User: Which surface of the target does this minibinder cover? The target is a bacterial Zn-ribbon domain-containing OB-fold protein.

Target sequence: MNNAHALAGDPYVAAFPENLPFWEAAARGRLLLPRCADCGQAHWHPRAHCPYCRSEAVRWEEASGRGTIHACTVIRRPDSHCVLAYVQVEEGPLMMTNIIDAAPEDLHIGMAVRCDFRATAEGRHAPVFRPA

Starting binder: MSLEEKMIKAAKKLLKEKGIDFEKEVKETNYGGMIPDEDEEEDFLLVRFKDGSSVAFGYDKEENLLRQYSRMNPKGKIAYDDDSKSIPIEN

Structure prediction before any mutation:
Amino acid sequence: MNNAHALAGDPYVAAFPENLPFWEAAARGRLLLPRCADCGQAHWHPRAHCPYCRSEAVRWEEASGRGTIHACTVIRRPDSHCVLAYVQVEEGPLMMTNIIDAAPEDLHIGMAVRCDFRATAEGRHAPVFRPA
Amino acid sequence: MSLEEKMIKAAKKLLKEKGIDFEKEVKETNYGGMIPDEDEEEDFLLVRFKDGSSVAFGYDKEENLLRQYSRMNPKGKIAYDDDSKSIPIEN
Repeated sequence: MNNAHALAGDPYVAAFPENLPFWEAAARGRLLLPRCADCGQAHWHPRAHCPYCRSEAVRWEEASGRGTIHACTVIRRPDSHCVLAYVQVEEGPLMMTNIIDAAPEDLHIGMAVRCDFRATAEGRHAPVFRPA
Repeated sequence: MSLEEKMIKAAKKLLKEKGIDFEKEVKETNYGGMIPDEDEEEDFLLVRFKDGSSVAFGYDKEENLLRQYSRMNPKGKIAYDDDSKSIPIEN
């Protein structure tokens, strides 16, 4: 059960209202990426202007959710750990994200991963990646 | 100077203390915040070395420190496990 009402109260969403479609789609398990209609490139982190050609013709595109590990490391904390990674998605961009559901020793550069989502305390659904 | 530039400068200092020449050994850096989980919000700098290993540095905004995390080789093994090194961020 997704709580779309929580997005309206989330200060992070309110600070970047142009990104609301991303968060609404994420709540339904769909990954959106911004793509420039003029130069054809997708980018990450989402912006209203293309970072490559500065065009305002940026549109949301549903991504496949497939990618490969470009770089990763383990962040160990006293009671937990997480895997920080850059994932290269099929659409081109590198996404800084977490890898879940894998022991760090089972990961490798170039490994196929797929997108999933993890709820935050504020009610966003943050993109994460797991072994394909 | 941006936070990213300050973090890179501090990371070079920490790596130099370990005998690592940033200019010769680092392939790329990538800066970004993680989408936070409930317990942690940090800006991170991910450094990828030419040998395929990676290390993350996190920014502790309360202490204004750069923290170094473990260096992990491309097969998931910890290549360097000296934990909790930190250095002040300038300004």

Model: Its β-strands lie across the target's, covering H70 to R77 along with L84 and Y86, while a binder loop reaches target L107 and I109. Every structure and effect described here is computed, not measured. Each variant is compared with the parent, the best design so far.

User: What does E40→H/M72→P do?

Model: Binder E40 forms a salt bridge with target R77, and M72 rests against target C72, T73, V74 and P104. The pair is predicted to impair binding, and the variant has no reliable placement. Proline may distort the strand, but the lost charge could also matter.

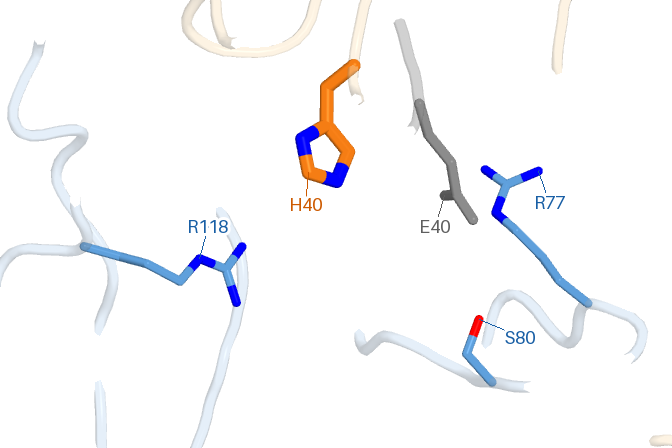
E40→H is overlaid on the parent's pose, with the old side chain gray, the new one orange and target R77, S80 and R118 blue. Throughout, dashed lines are the polar contacts of just the one model drawn; a bond that most other predictions lack is treated as absent in the text.

User: And G32→F?

Model: This strand glycine only grazes target Y86 and M96. By the model, the variant is less likely to bind. Its position is uncertain; perhaps there is no room for a ring.

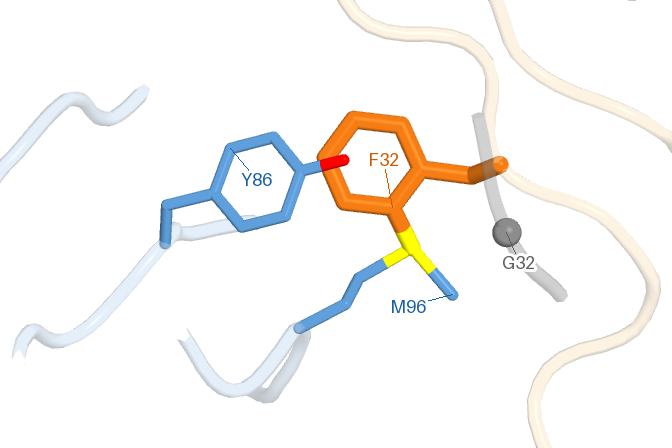
G32→F is shown with target Y86 and M96.

User: What about E28→K?

Model: Binder E28 lies against target H70 and hydrogen-bonds to it. Reversing the charge is predicted to weaken binding. No convincing complex emerges, plausibly because lysine cannot accept a hydrogen bond as glutamate can.

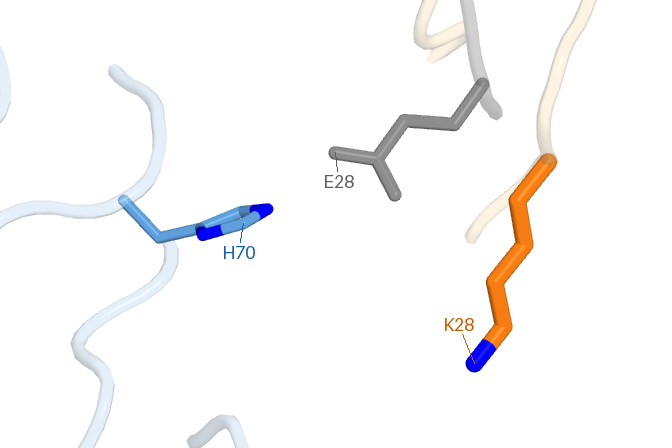
E28→K appears beside target H70.

User: How does E42→A/V55→I/K75→M/G76→L fare?

Model: Binder E42 pairs with target R77, V55 brushes target T73, and K75 skims target E105, L107 and H108. Binder G76 bonds backbone to backbone with target L107. This variant is expected to be a weaker binder, with no trustworthy pose. Replacing glycine may strain the loop, though no substitution is isolated.

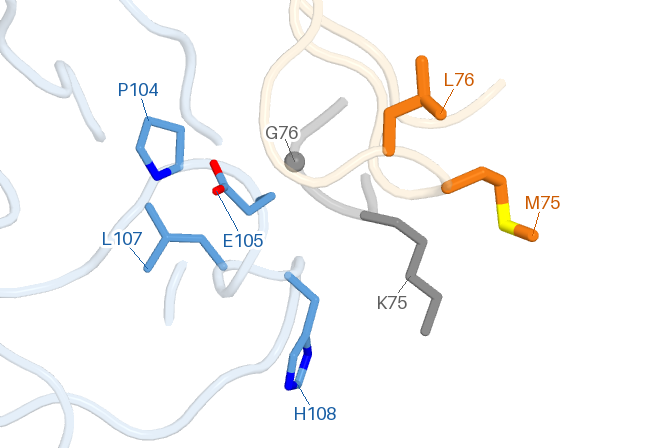
G76→L and K75→M are laid onto the parent's pose near target P104, E105, L107 and H108.

User: What happens with Y69→R?

Model: The tyrosine, on the binder's fourth strand, leans on target I75. Arginine is predicted to impair binding and leaves the docking unresolved. A flexible, charged chain probably covers isoleucine less well than a ring does.

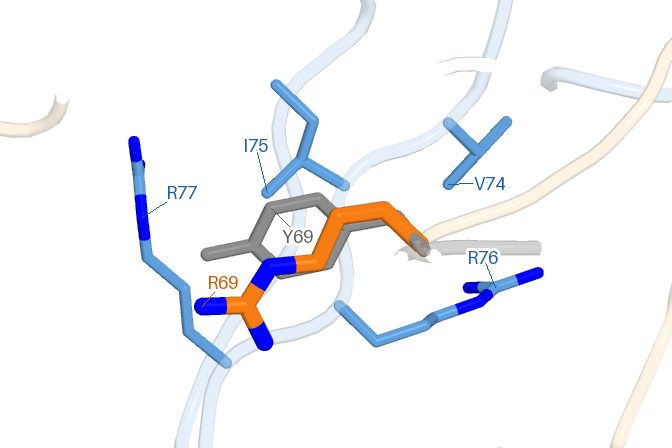
Y69→R is drawn with target V74, I75, R76 and R77.

User: And I35→G/P74→N?

Model: Both sit in binder loops, I35 against target W23 and P74 sharing a backbone hydrogen bond with target I109. Predicted binding is about the same, so the parent stays. Glycine makes no lasting contact, and asparagine just brushes target H108 and I109, suggesting that neither original interaction is essential.

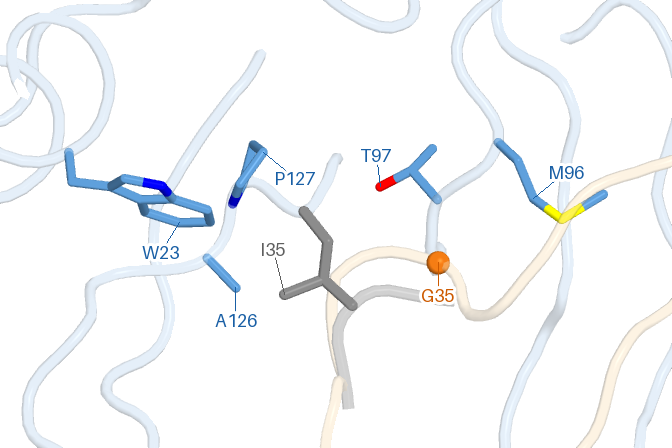
I35→G is shown among target W23, M96, T97 and A126.

User: What does Y69→H give?

Model: It again replaces the tyrosine on target I75. The substitution is predicted to improve binding, and this variant becomes the parent. Histidine keeps that contact, while binder S70 gains a backbone hydrogen bond with target V74 and binder S54 loses its bond to target C72. A smaller ring may let the strands pair more closely.

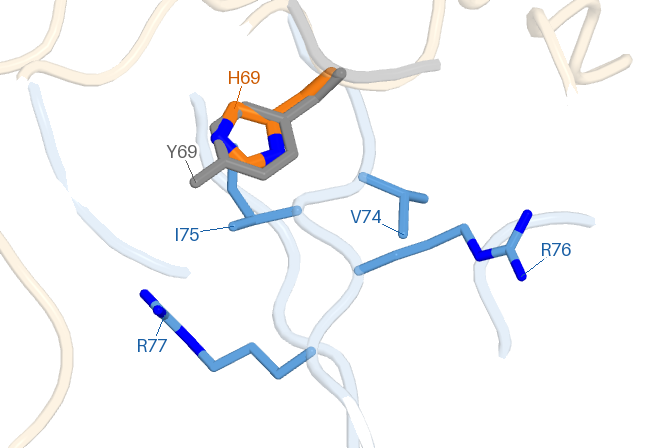
Y69→H appears with target V74 through R77.

User: How about M72→L/P74→E?

Model: Binder M72 now covers target C72 and T73, and P74 both touches target I109 and bonds to its backbone. The variant is far less likely to bind, by the model, and cannot be placed with confidence. Branched leucine may fit poorly, or glutamate may be unwelcome beside isoleucine.

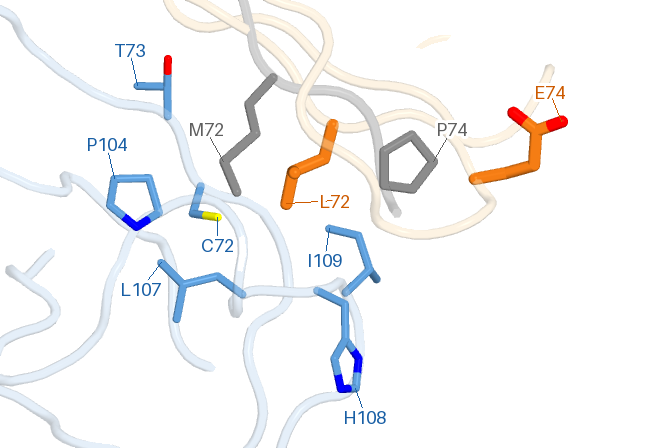
M72→L and P74→E are shown with target C72, T73, P104 and I109.

User: And M34→F/D37→K?

Model: Binder M34, on the first strand, touches target Y12, while loop residue D37 grazes target N98 and R118. Predicted binding hardly moves, and neither substitution is kept. Phenylalanine nestles among target Y12, F22, W23, W44 and H45, and lysine skims target N98. The contacts do not explain why this wider aromatic packing brings no gain.

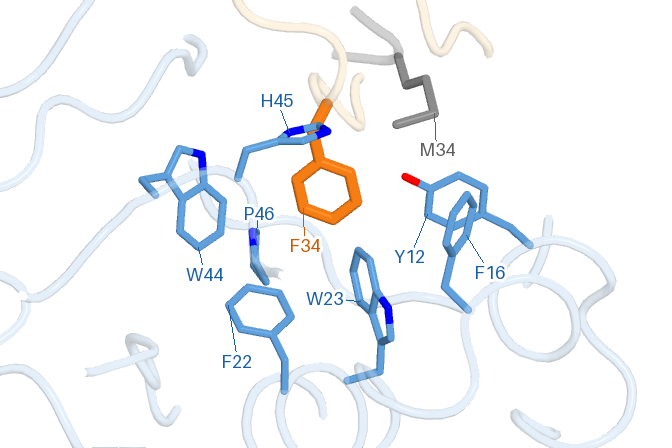
M34→F is drawn amid target Y12, F22, W23, W44 and H45.

User: What does E41→M change?

Model: This loop glutamate has only glancing contact with target Y12 and R124. The variant is about as likely to bind, by the model, so the parent stands. Methionine finds no steady partner, although binder D37 gains a salt bridge with target R118. Position 41 seems to contribute little here.

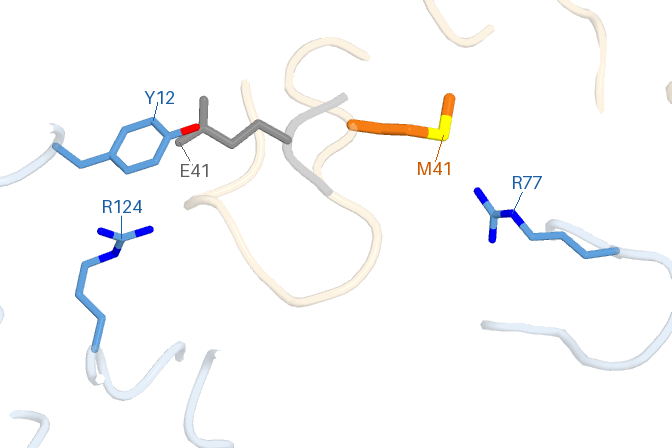
E41→M appears near target Y12, R77 and R124.

User: What about N30→R/E42→K/L46→F/S54→K?

Model: All lie on binder strands. N30 meets target Y86, L46 meets target A71 and Y86, S54 skims target A71 to T73, and E42 now lacks a stable partner. The result is expected to be a much weaker binder, and its pose is unreliable. Phenylalanine could crowd the interface, or the added positive charge could repel the target's arginines.

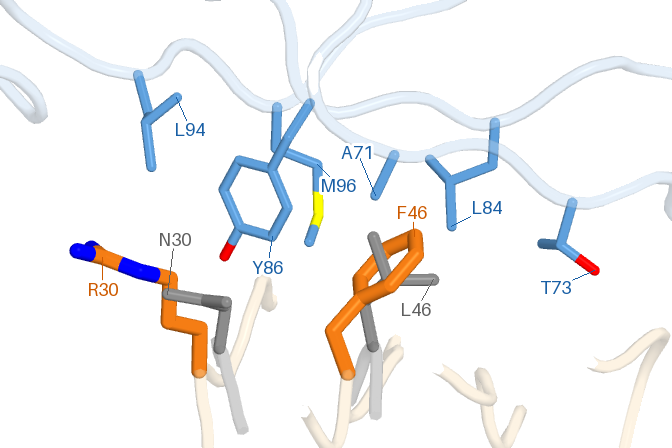
L46→F and N30→R are shown with target A71, T73, L84 and Y86.

User: And N30→M/P36→L?

Model: Binder N30 rests on target Y86, and loop residue P36 has no consistent contact. Together they are predicted to strengthen binding greatly, making a new parent. Methionine spans target H70 and Y86, and leucine reaches target C82. Binder M34 also gains contact with target T97, and binder D39 with target E122. Burying more nonpolar surface is a likely reason, though the credit cannot be divided.

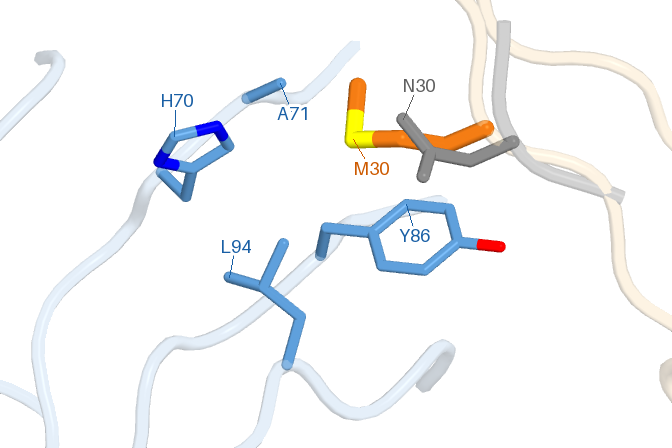
N30→M is drawn with target H70, A71, Y86 and L94.

User: How does L46→M fare?

Model: This second-strand leucine sits on target L84 and Y86. The variant is expected to be a stronger binder and is carried forward. Methionine keeps both contacts and adds target A71 and C72, while binder H69 gains a hydrogen bond to the backbone of target R76. An unbranched chain probably follows this surface more closely.

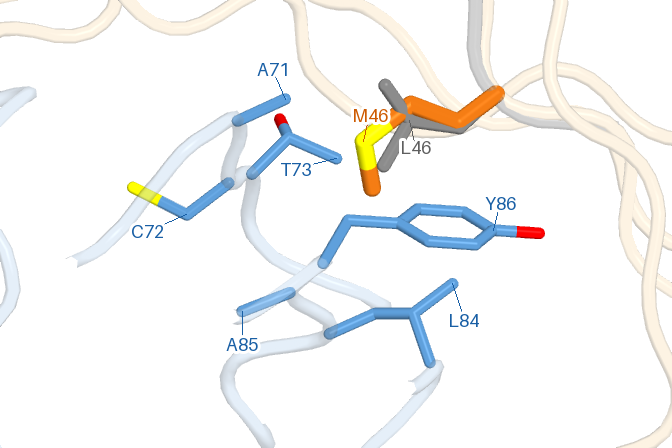
L46→M appears among target A71, C72, L84 and Y86.

User: What happens with E40→Y/H69→Y?

Model: Binder E40 has no steady contact in this parent, while H69 touches target I75 and bonds to target R76. The pair is predicted to weaken binding. Binder Y40 lies against target R77, and Y69 keeps target I75 but lacks the hydrogen bond. Binder S70 loses its backbone bond with target V74, and binder M34 leaves target L84. These losses may outweigh the new packing.

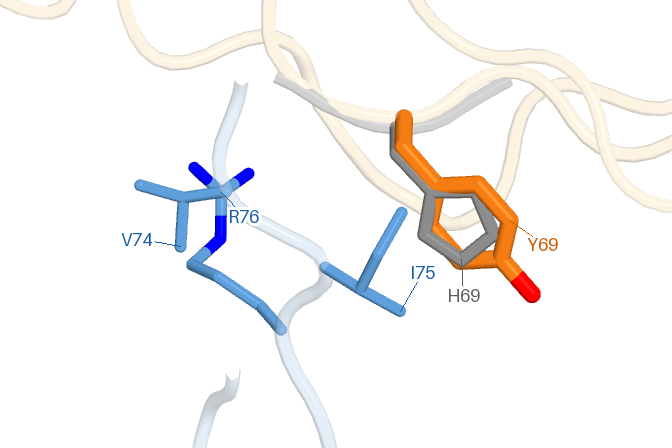
H69→Y is shown beside target V74, I75 and R76.

User: And G33→E/M34→A/H69→Y/K75→E?

Model: Binder G33 grazes target H45 and M96, and M34 covers target L84, M96 and T97. H69 holds target I75 and R76, and K75 skims target E105, L107 and H108. The combination is predicted to improve binding and becomes the parent.

Alanine retains only target M96, both glutamates make marginal contact, and the hydrogen bonds to target V74 and R76 disappear again. However, binder I35 trades target Y12 for A126, and binder L36 gains target I75 and L84. A smaller residue 34 may let the adjoining loop settle, offsetting the lost bonds, but no single substitution can be credited.

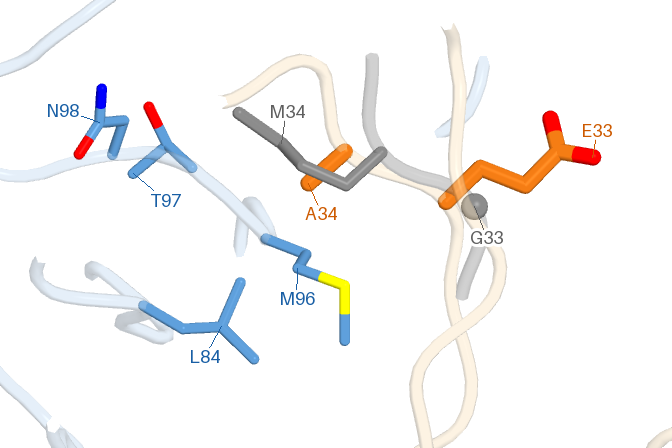
M34→A and G33→E are drawn with target L84, M96, T97 and N98.

User: What about L36→I/S70→Y/R71→K/D83→S?

Model: Binder L36 fits among target I75, C82, L84 and N98, with a backbone hydrogen bond to target R118. S70 has a backbone bond to target T73, R71 brushes that same residue, and D83 grazes target R76. By the model, this variant is less likely to bind.

Isoleucine touches target I75, R77 and C82 but gives up L84, N98 and R118. Tyrosine keeps the existing bond and adds packing and hydrogen bonds with target V74 and R76; lysine stays peripheral, and serine has no steady partner. Binder R48 gains a bond to target H70, while binder E38 and D39 lose target R77 and T120, respectively. Disturbing the loop around binder position 36 may cost more than the additions repay.

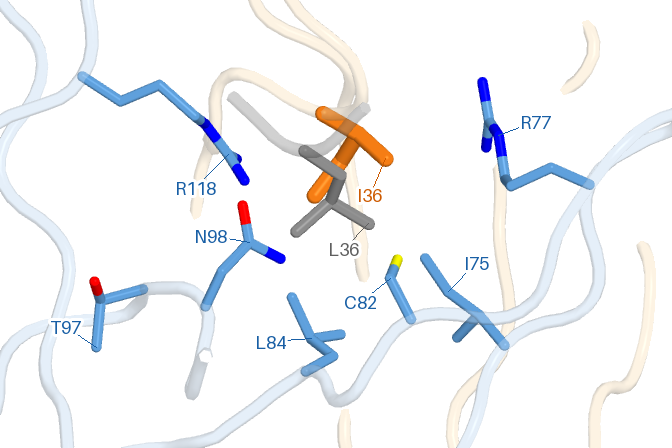
L36→I appears with target I75, R77, C82, L84, N98 and R118.

User: Which design comes out best overall?

Model: The one carrying N30→M/G33→E/M34→A/P36→L/L46→M/K75→E, with tyrosine restored at 69. It is expected to be a far stronger binder than the starting design, and its interface is modelled with confidence.

Final binder: MSLEEKMIKAAKKLLKEKGIDFEKEVKETMYGEAILDEDEEEDFLMVRFKDGSSVAFGYDKEENLLRQYSRMNPEGKIAYDDDSKSIPIEN

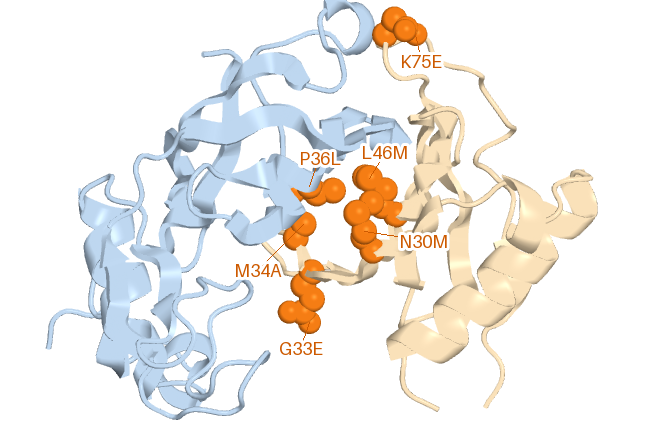
The whole final complex shows the target in pale blue and the binder in pale orange, with side chains that differ from the start as orange spheres.

User: What does this target want from a binder?

Model: The predictions favor adaptable nonpolar side chains over its strands: binder M46 on target A71, C72, L84 and Y86, binder M30 on target H70 and Y86, and binder L36 and F44 around target I75 and L84. Of these, only M46 is supported by a lone substitution, and F44 is never varied. Binder position 69 does best with a ring against target I75; histidine wins the direct comparison, although the best design has tyrosine.

Around that core, they favor keeping binder E28 as a hydrogen-bond partner for target H70, glycine at binder position 32, and acidic residues near target R77. The best design also retains binder M72 on target C72 and T73, and backbone bonds from binder S70, P74 and G76.

They disfavor lysine at binder position 28, a bulky ring at 32 and arginine at 69. Replacing binder M72 or G76, or adding several positive charges to the contact face, also looks risky, though that evidence comes only from combined substitutions.